Interviewer: What is the target, and where is the site?

Designer: It is RsmD, a bacterial enzyme that methylates 16S ribosomal RNA. The site is a helix bearing acidic and hydrophobic side chains, plus a neighboring loop. All structures and outcomes here are computed predictions, not measurements.

Interviewer: The target sequence is: MRVIAGVAKGHKLVKPSGDHIRPTRDRVKEAIFNSLHSYGLINGRTFIDLFSGTGSLGIEALSRGAKSVVFVDNHAEAIDCIMLNVEKLNYGPSSKIQKADAINFLRKEDYFDVALLDPPYKYEHWGKLLKRINAKSIVIESSEPVTLESDWQIIKSQKYGQTNLLIASH

The starting binder, a nanobody, is: QVQLVETGGGLVQPGGSLRLSCTASGFPVGDYLMTWYRQAPGKQRELVAVIFRGGGSTNYTDSVRGRFTISRDNTKNMVYLQMNSLKPEDTAVYYCNVIGGPSWGQGTQVTVSS

Modelled complex:
């Protein structure tokens, strides 16, 4: 698995063994960041990468010019991968890495320009998660369609194989 | 306090083998992701091998895959790097590290030369 574009393009990321941490496929990652680029939502922006896994999405954002990323995951092996990949690419100063439950980590006073939401397959807590998010824009990868409240304006809604990609702003 | 001391380096001919040891104190190596890095003259330090906490899943940079093996002994609180089929391009100072840990130690010099 590799960084697709930006300053760190082509660098390989360490991935965890086993199937419980599944990185975003390259074509989905490219679709996400091409869309974010088209709407001016990368350069100089603050990101939170919830359910970060290996950190692939947050690291891609940094490589493409994001100001900072907060990486959150509740698995120790994922946090290890994120720390290693961030250190390997010298993104330490632009990164905050937190072992935490995504919903419990979120605070209303903590604002982000973009939230990246790639929870485990068949995630059941979208309503609670989305009420806690304080972000201008959200990127949702889900196994099933996610319904947003009317205050979100949908930028992109598309299916890539088994993945539903939804990008929205308010 | 956390300390990591690397030993086992030396001069070896191409095709030879060395085993590096890392003695850890101040924390149990089994509870953390442990790494070996290397730094050749005039180059930046690069990741060589990683061993994950718990079950000991491993990963390697492409240039050493199949030749180097990282392992650890939790009872001795040590991490090892077995280096086989050594090449001149493996010449470097090798450093053991703990993920999220403090500054680098002194390292151990490996020189592969005929």
């Amino acid at each position: 698995m590799r960084v697709i574009a930006g300053v760190a393009k082509g660098h390989k990321l360490v991935k965890p063994s086993g199937d419980h941490i599944r990185p975003t496929r390259d074509r989905v990652k490219e679709a996400i960041f091409n869309s974010l680029h088209s709407y001016g939502l990368i350069n100089g922006r603050t990101f939170i990468d919830l359910f970060s896994g290996t950190g692939s999405l947050g690291i891609e954002a940094l490589s493409r010019g994001a100001k900072s990323v907060v990486f959150v995951d509740n698995h120790a092996e994922a946090i290890d991968c994120i720390m290693l990949n961030v250190e390997k690419l010298n993104y330490g100063p632009s990164s905050k890495i937190q072992k935490a439950d995504a919903i419990n980590f979120l605070r209303k006073e903590d604002y982000f320009d973009v939230a990246l939401l790639d929870p485990p397959y068949k995630y059941e807590h979208w309503g609670k998660l989305l009420k806690r998010i304080n972000a201008k824009s959200i990127v949702i990868e889900s196994s099933e369609p996610v319904t947003l409240e009317s205050d979100w304006q949908i930028i992109k809604s598309q299916k890539y194989g088994q993945t539903n990609l939804l990008i929205a702003s308010h | 306090q956390v300390q990591l001391v690397e030993t086992g380096g030396g001069l070896v001919q191409p095709g030879g083998s060395l085993r590096l040891s890392c003695t850890a104190s101040g924390f149990p190596v089994g509870d953390y992701l442990m790494t070996w890095y290397r730094q050749a003259p005039g180059k930046q330090r690069e990741l060589v091998a990683v061993i994950f906490r718990g079950g000991g899943s491993t990963n390697y940079t492409d240039s050493v895959r199949g030749r180097f093996t990282i392992s650890r002994d939790n009872t001795k609180n040590m991490v090892y790097l077995q280096m086989n089929s050594l090449k001149p391009e493996d010449t470097a100072v090798y450093y053991c590290n703990v993920i999220g840990g403090p500054s680098w130690g002194q390292g151990t010099q490996v020189t592969v030369s005929s």

Numbering runs sequentially along each chain, not by an antibody scheme. Would mutating the binder's Leu33 to Tyr, Arg53 to Glu and Ile99 to Thr be a step backward?

Designer: Yes, predicted binding worsens sharply, with no reliable pose. Leu33 and Ile99 originally pack on the target helix, and Arg53 forms a salt bridge with its Asp80. Glutamate may repel that acid, though the trial doesn't isolate this.

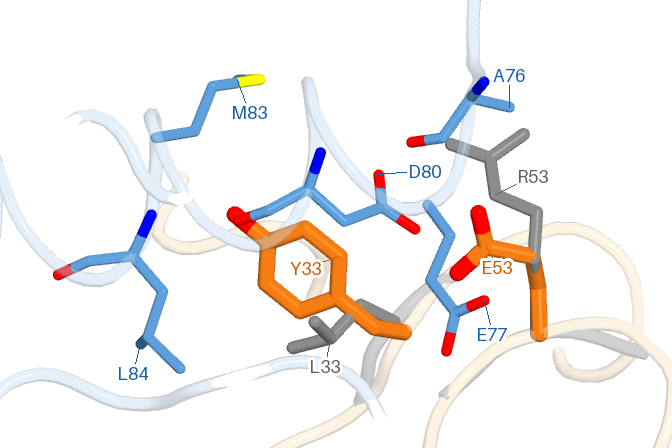
Leu33 to Tyr and Arg53 to Glu on the earlier pose, with old side chains gray, new ones orange, and target residues, including Asp80, blue. Each close-up shows one of several predicted models, with close polar atoms joined by dashes; the text counts only contacts that most of the models share.

Interviewer: Is binding lost with Gly30 to Arg, Gly55 to Ser and Ile99 to Val?

Designer: No, a gain is predicted, and all three carry forward. Val99 keeps isoleucine's contacts with target Met83 and Leu84, while the other two make no lasting contact, so the gain is unexplained.

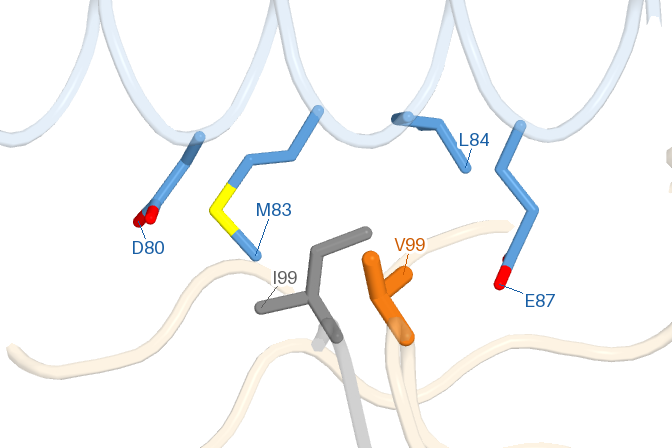
Ile99 to Val beside target Met83 and Leu84.

Interviewer: In which direction do Ser57 to Tyr and Val99 to Leu push binding?

Designer: Upward, by prediction, so both stay. Ser57 only grazes target Glu77, whereas Tyr57 rests on target Ser17, and Leu99 additionally reaches target Glu87. The extra packing may help.

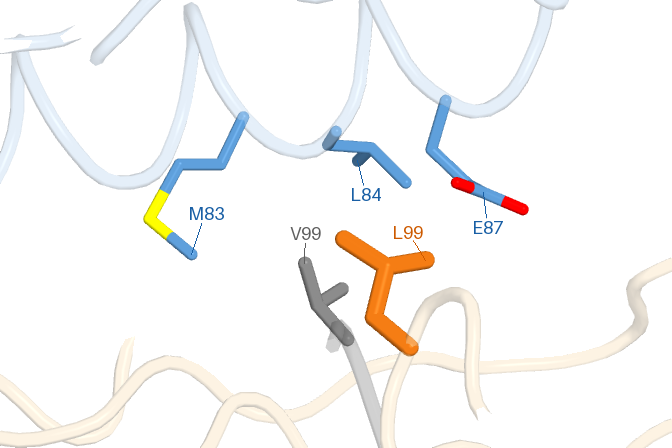
Val99 to Leu beside target Met83, Leu84 and Glu87.

Interviewer: Would Leu33 to Phe, Ser55 to Arg and Tyr57 to Phe be a setback?

Designer: Yes, modelled binding falls far below the best design so far. Leu33 lies against target Asp80 and Met83, where a ring may be too bulky, but there is no dependable pose to check.

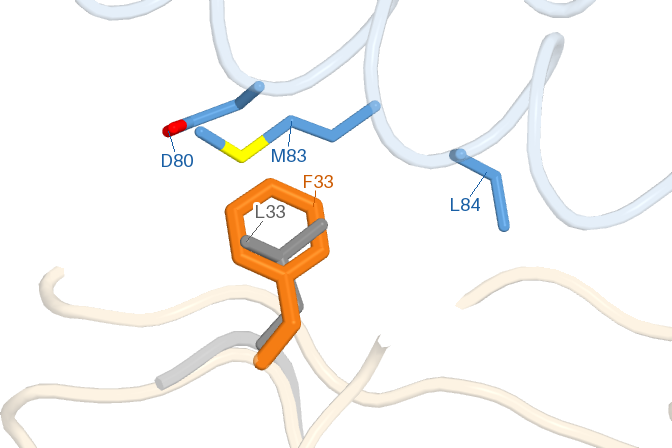
Leu33 to Phe beside target Asp80, Met83 and Leu84.

Interviewer: Is binding lost with Gly54 to Arg, Asn59 to Tyr and Leu99 to Arg?

Designer: Yes, predicted binding declines steeply. Tyr59 adds contacts with target Leu84 and Lys88, but Arg99 keeps only Met83 of leucine's partners. A charge may suit that hydrophobic patch poorly.

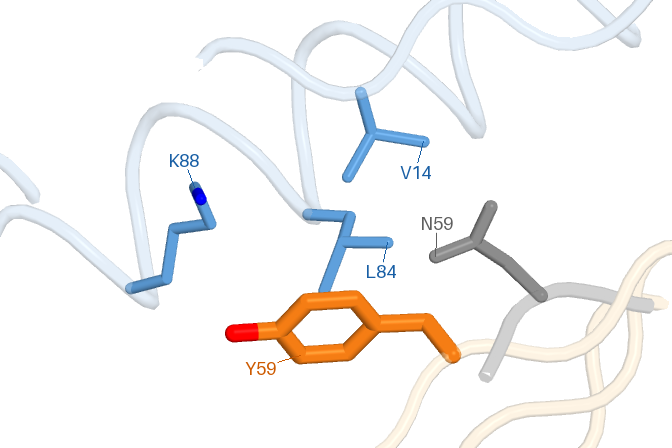
Asn59 to Tyr beside target Val14, Leu84 and Lys88.

Interviewer: Which way do Leu33 to Tyr, Tyr57 to Gln and Leu99 to Pro push binding?

Designer: Far downward, in the prediction. Tyr33 and Gln57 gain hydrogen bonds to the target backbone, but the pose shifts, Pro99 touches only target Met83, and binder Phe52 leaves target Glu77 and Cys81. Lost packing may outweigh the new bonds.

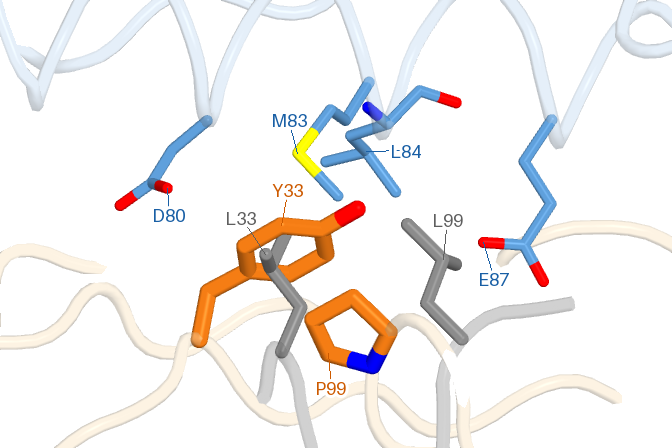
Leu33 to Tyr and Leu99 to Pro beside target Asp80, Met83 and Leu84.

Interviewer: Would Leu33 to Tyr, Arg53 to Tyr and Gly54 to Ala be a step backward?

Designer: Yes, a large one is predicted, with the binder's placement uncertain. Tyrosine cannot replace Arg53's salt bridge to target Asp80, and Tyr33 may crowd the same spot.

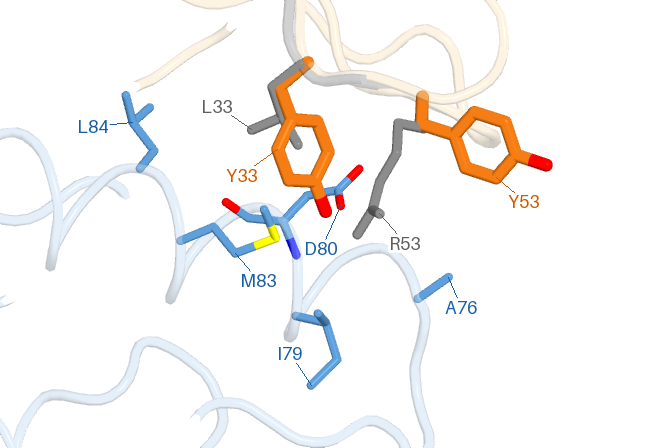
Leu33 to Tyr and Arg53 to Tyr on the earlier pose, near target Asp80.

Interviewer: Is binding lost with Leu33 to Ser, Phe52 to Trp and Ser55 to Thr?

Designer: Yes, computed binding drops greatly, and the binder docks differently. Phe52 sits on target Glu77, Asp80, Cys81 and Leu84, whereas Trp52 lands around target Val86 and Ile97. Position 33 moves to target Glu87. Perhaps the larger ring doesn't fit the original seat.

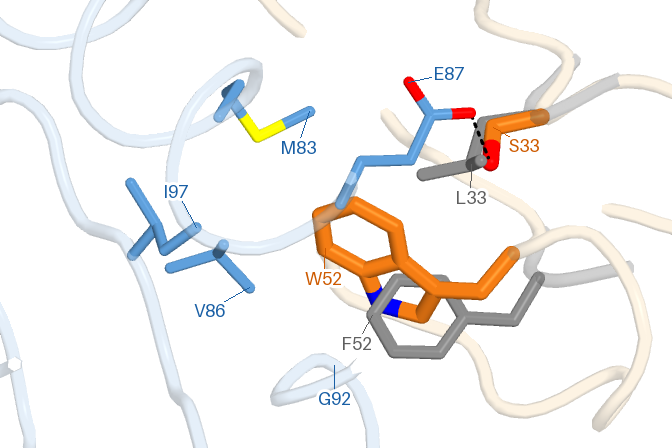
Phe52 to Trp and Leu33 to Ser near target Val86 and Glu87, with the old binder laid onto the new pose.

Interviewer: Where do Arg53 to Tyr and Ser55 to Lys take binding?

Designer: Far down, by prediction, and no convincing pose emerges. The salt bridge to target Asp80 is removed again, and lysine at a position bordering target Glu77 apparently cannot compensate.

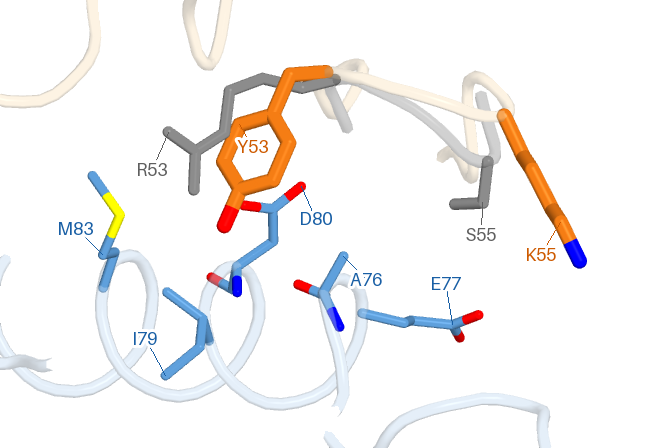
Arg53 to Tyr and Ser55 to Lys on the earlier pose, near target Glu77 and Asp80.

Interviewer: Would Leu33 to Ser and Leu99 to Val be a step backward?

Designer: No, a predicted step forward, and both are kept. Where leucine only packs, Ser33 hydrogen-bonds to target Asp80. The pose shifts, Val99 covers target Asp80, Met83 and Leu84, and binder Tyr37 gains a hydrogen bond to target Glu87. This suggests that Ser33 alone doesn't explain the tryptophan trial's loss.

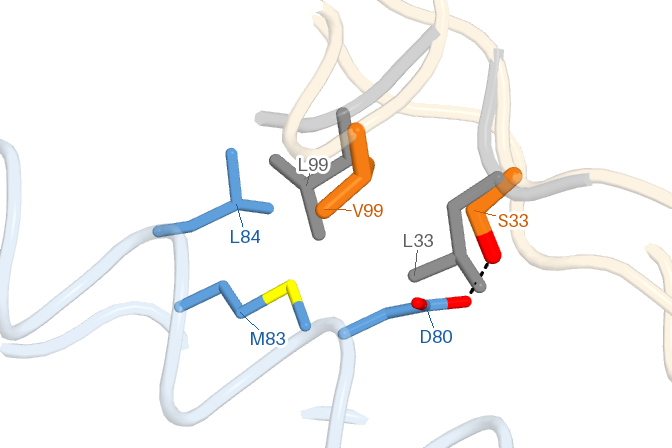
Leu99 to Val and Leu33 to Ser near target Asp80, Met83 and Leu84, with the old binder laid onto the new pose.

Interviewer: Is binding lost with Ser33 to Arg, Phe52 to Met and Arg53 to Ala?

Designer: Yes, a heavy loss is expected, with no trustworthy pose. All three original residues touch target Asp80, so its hydrogen bond, ring packing and salt bridge are probably disrupted together.

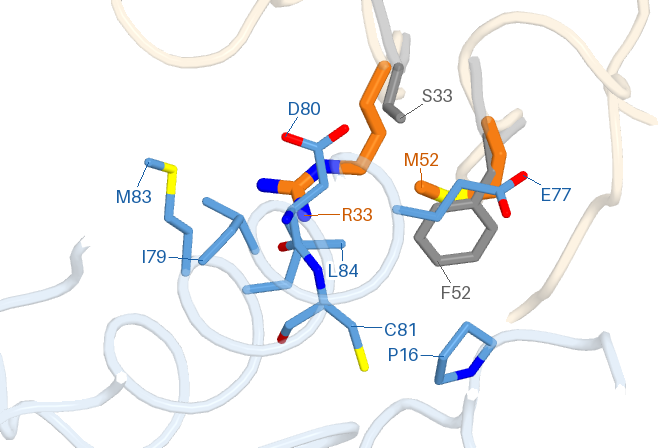
Phe52 to Met and Ser33 to Arg on the earlier pose, near target Pro16, Asp80 and Cys81.

Interviewer: In which direction do Phe52 to Asn, Gly56 to Arg and Tyr57 to Thr push binding?

Designer: Steeply downward in the prediction, leaving the pose unresolved. Phe52 spans the target's loop at Pro16 and its helix at Cys81, which a small polar asparagine probably cannot do.

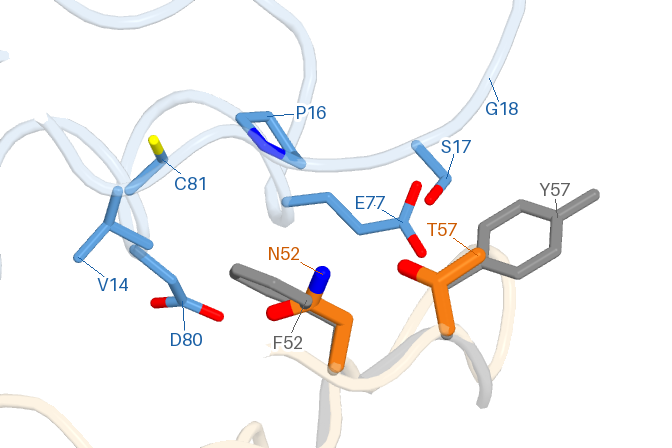
Phe52 to Asn and Tyr57 to Thr on the earlier pose, near target Pro16, Ser17 and Cys81.

Interviewer: Would Tyr57 to Arg, Asn59 to Tyr and Val99 to Gln set the binder back?

Designer: Yes, modelled binding is much worse. Arg57 and Gln99 hydrogen-bond to the target backbone, but Asn59's bond to the backbone of target Lys15 disappears. In the shifted pose, binder Phe52 leaves target Pro16 and Glu77, and binder Asp62 loses its salt bridge to target Lys12.

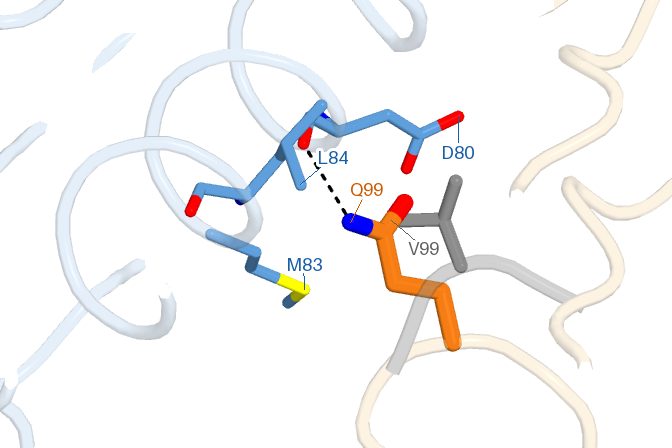
Val99 to Gln beside target Asp80, Met83 and Leu84.

Interviewer: Is binding lost with Ser33 to Lys and Val99 to Lys?

Designer: Yes, predicted binding falls sharply, without a clear pose. Although target Asp80 is acidic, long charged side chains seem poor substitutes for serine's hydrogen bond and valine's hydrophobic packing.

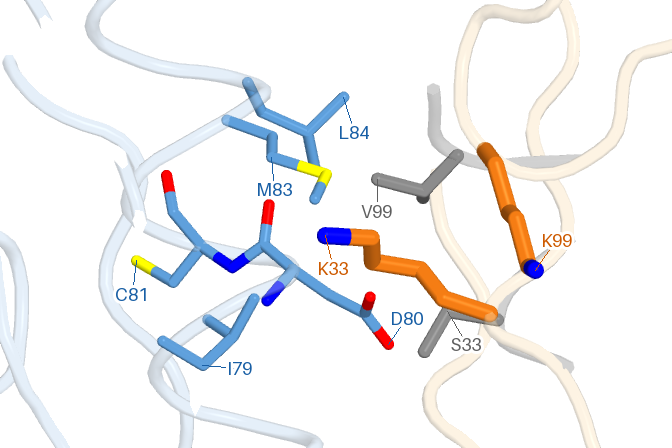
Ser33 to Lys and Val99 to Lys on the earlier pose, near target Asp80, Met83 and Leu84.

Interviewer: Which way do Arg53 to Phe and Gly100 to Phe push binding?

Designer: Far downward, as modelled, with the placement in doubt. Arg53's pairing with target Asp80 goes, and a ring may not fit where Gly100 brushes target Met83.

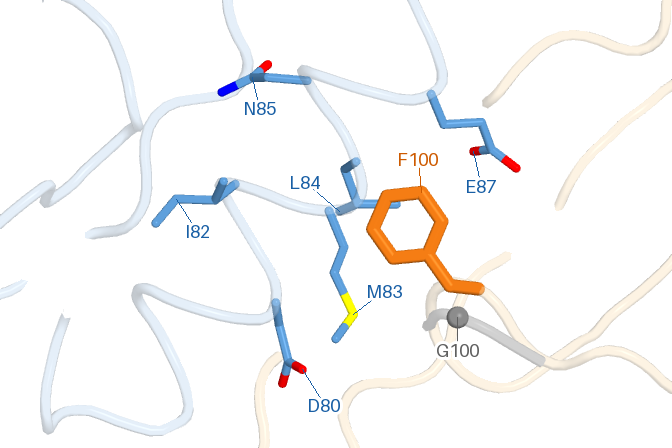
Gly100 to Phe on the earlier pose, near target Met83 and Glu87.

Interviewer: Would Tyr57 to Ser, Asn59 to Asp and Gly101 to Asn be a step backward?

Designer: No, predicted binding improves, and all three stay. Ser57 keeps target Ser17, adds Pro16 and hydrogen-bonds to Glu77, perhaps fitting more snugly between loop and helix. Asp59 preserves asparagine's contacts with target Val14 and Lys15, while Asn101 has no steady partner.

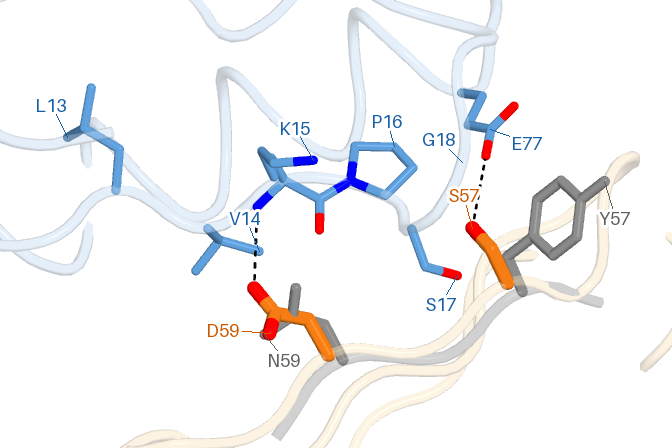
Tyr57 to Ser and Asn59 to Asp beside target Val14, Lys15, Pro16, Ser17 and Glu77.

Interviewer: Which design is best overall?

Designer: That one, confidently placed and predicted to bind far better than the start: QVQLVETGGGLVQPGGSLRLSCTASGFPVRDYSMTWYRQAPGKQRELVAVIFRGSGSTDYTDSVRGRFTISRDNTKNMVYLQMNSLKPEDTAVYYCNVVGNPSWGQGTQVTVSS

It carries Gly30 to Arg, Leu33 to Ser, Gly55 to Ser, Asn59 to Asp, Ile99 to Val and Gly101 to Asn. Position 57 is back to serine.

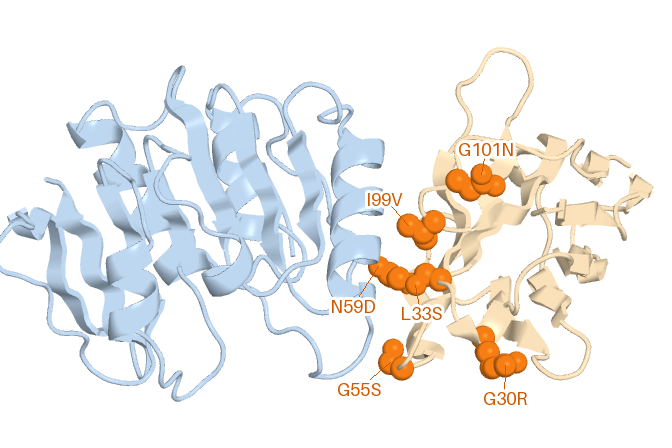
The final complex, with the target pale blue, the binder pale orange and side chains that differ from the start as orange spheres.

Interviewer: What does this target want from a binder?

Designer: The predictions favor surrounding target Asp80 with a small hydrogen-bonding residue at binder position 33 and arginine at 53, while phenylalanine at 52 bridges helix and loop. Target Met83 and Leu84 suit an aliphatic residue such as valine at 99, with binder Leu47 and Val50 also covering Leu84. Polar contacts complete the interface: binder serines 55 and 57 to target Glu77, Tyr37 to target Glu87, Asp59 to the target loop's backbone and Asp62 to target Lys12.

They disfavor replacing Phe52 or Arg53, rings or positive charges at 33, tyrosine at 59, and polar residues or proline at 99. Because the mutations come in groups, each preference is an inference from recurring patterns.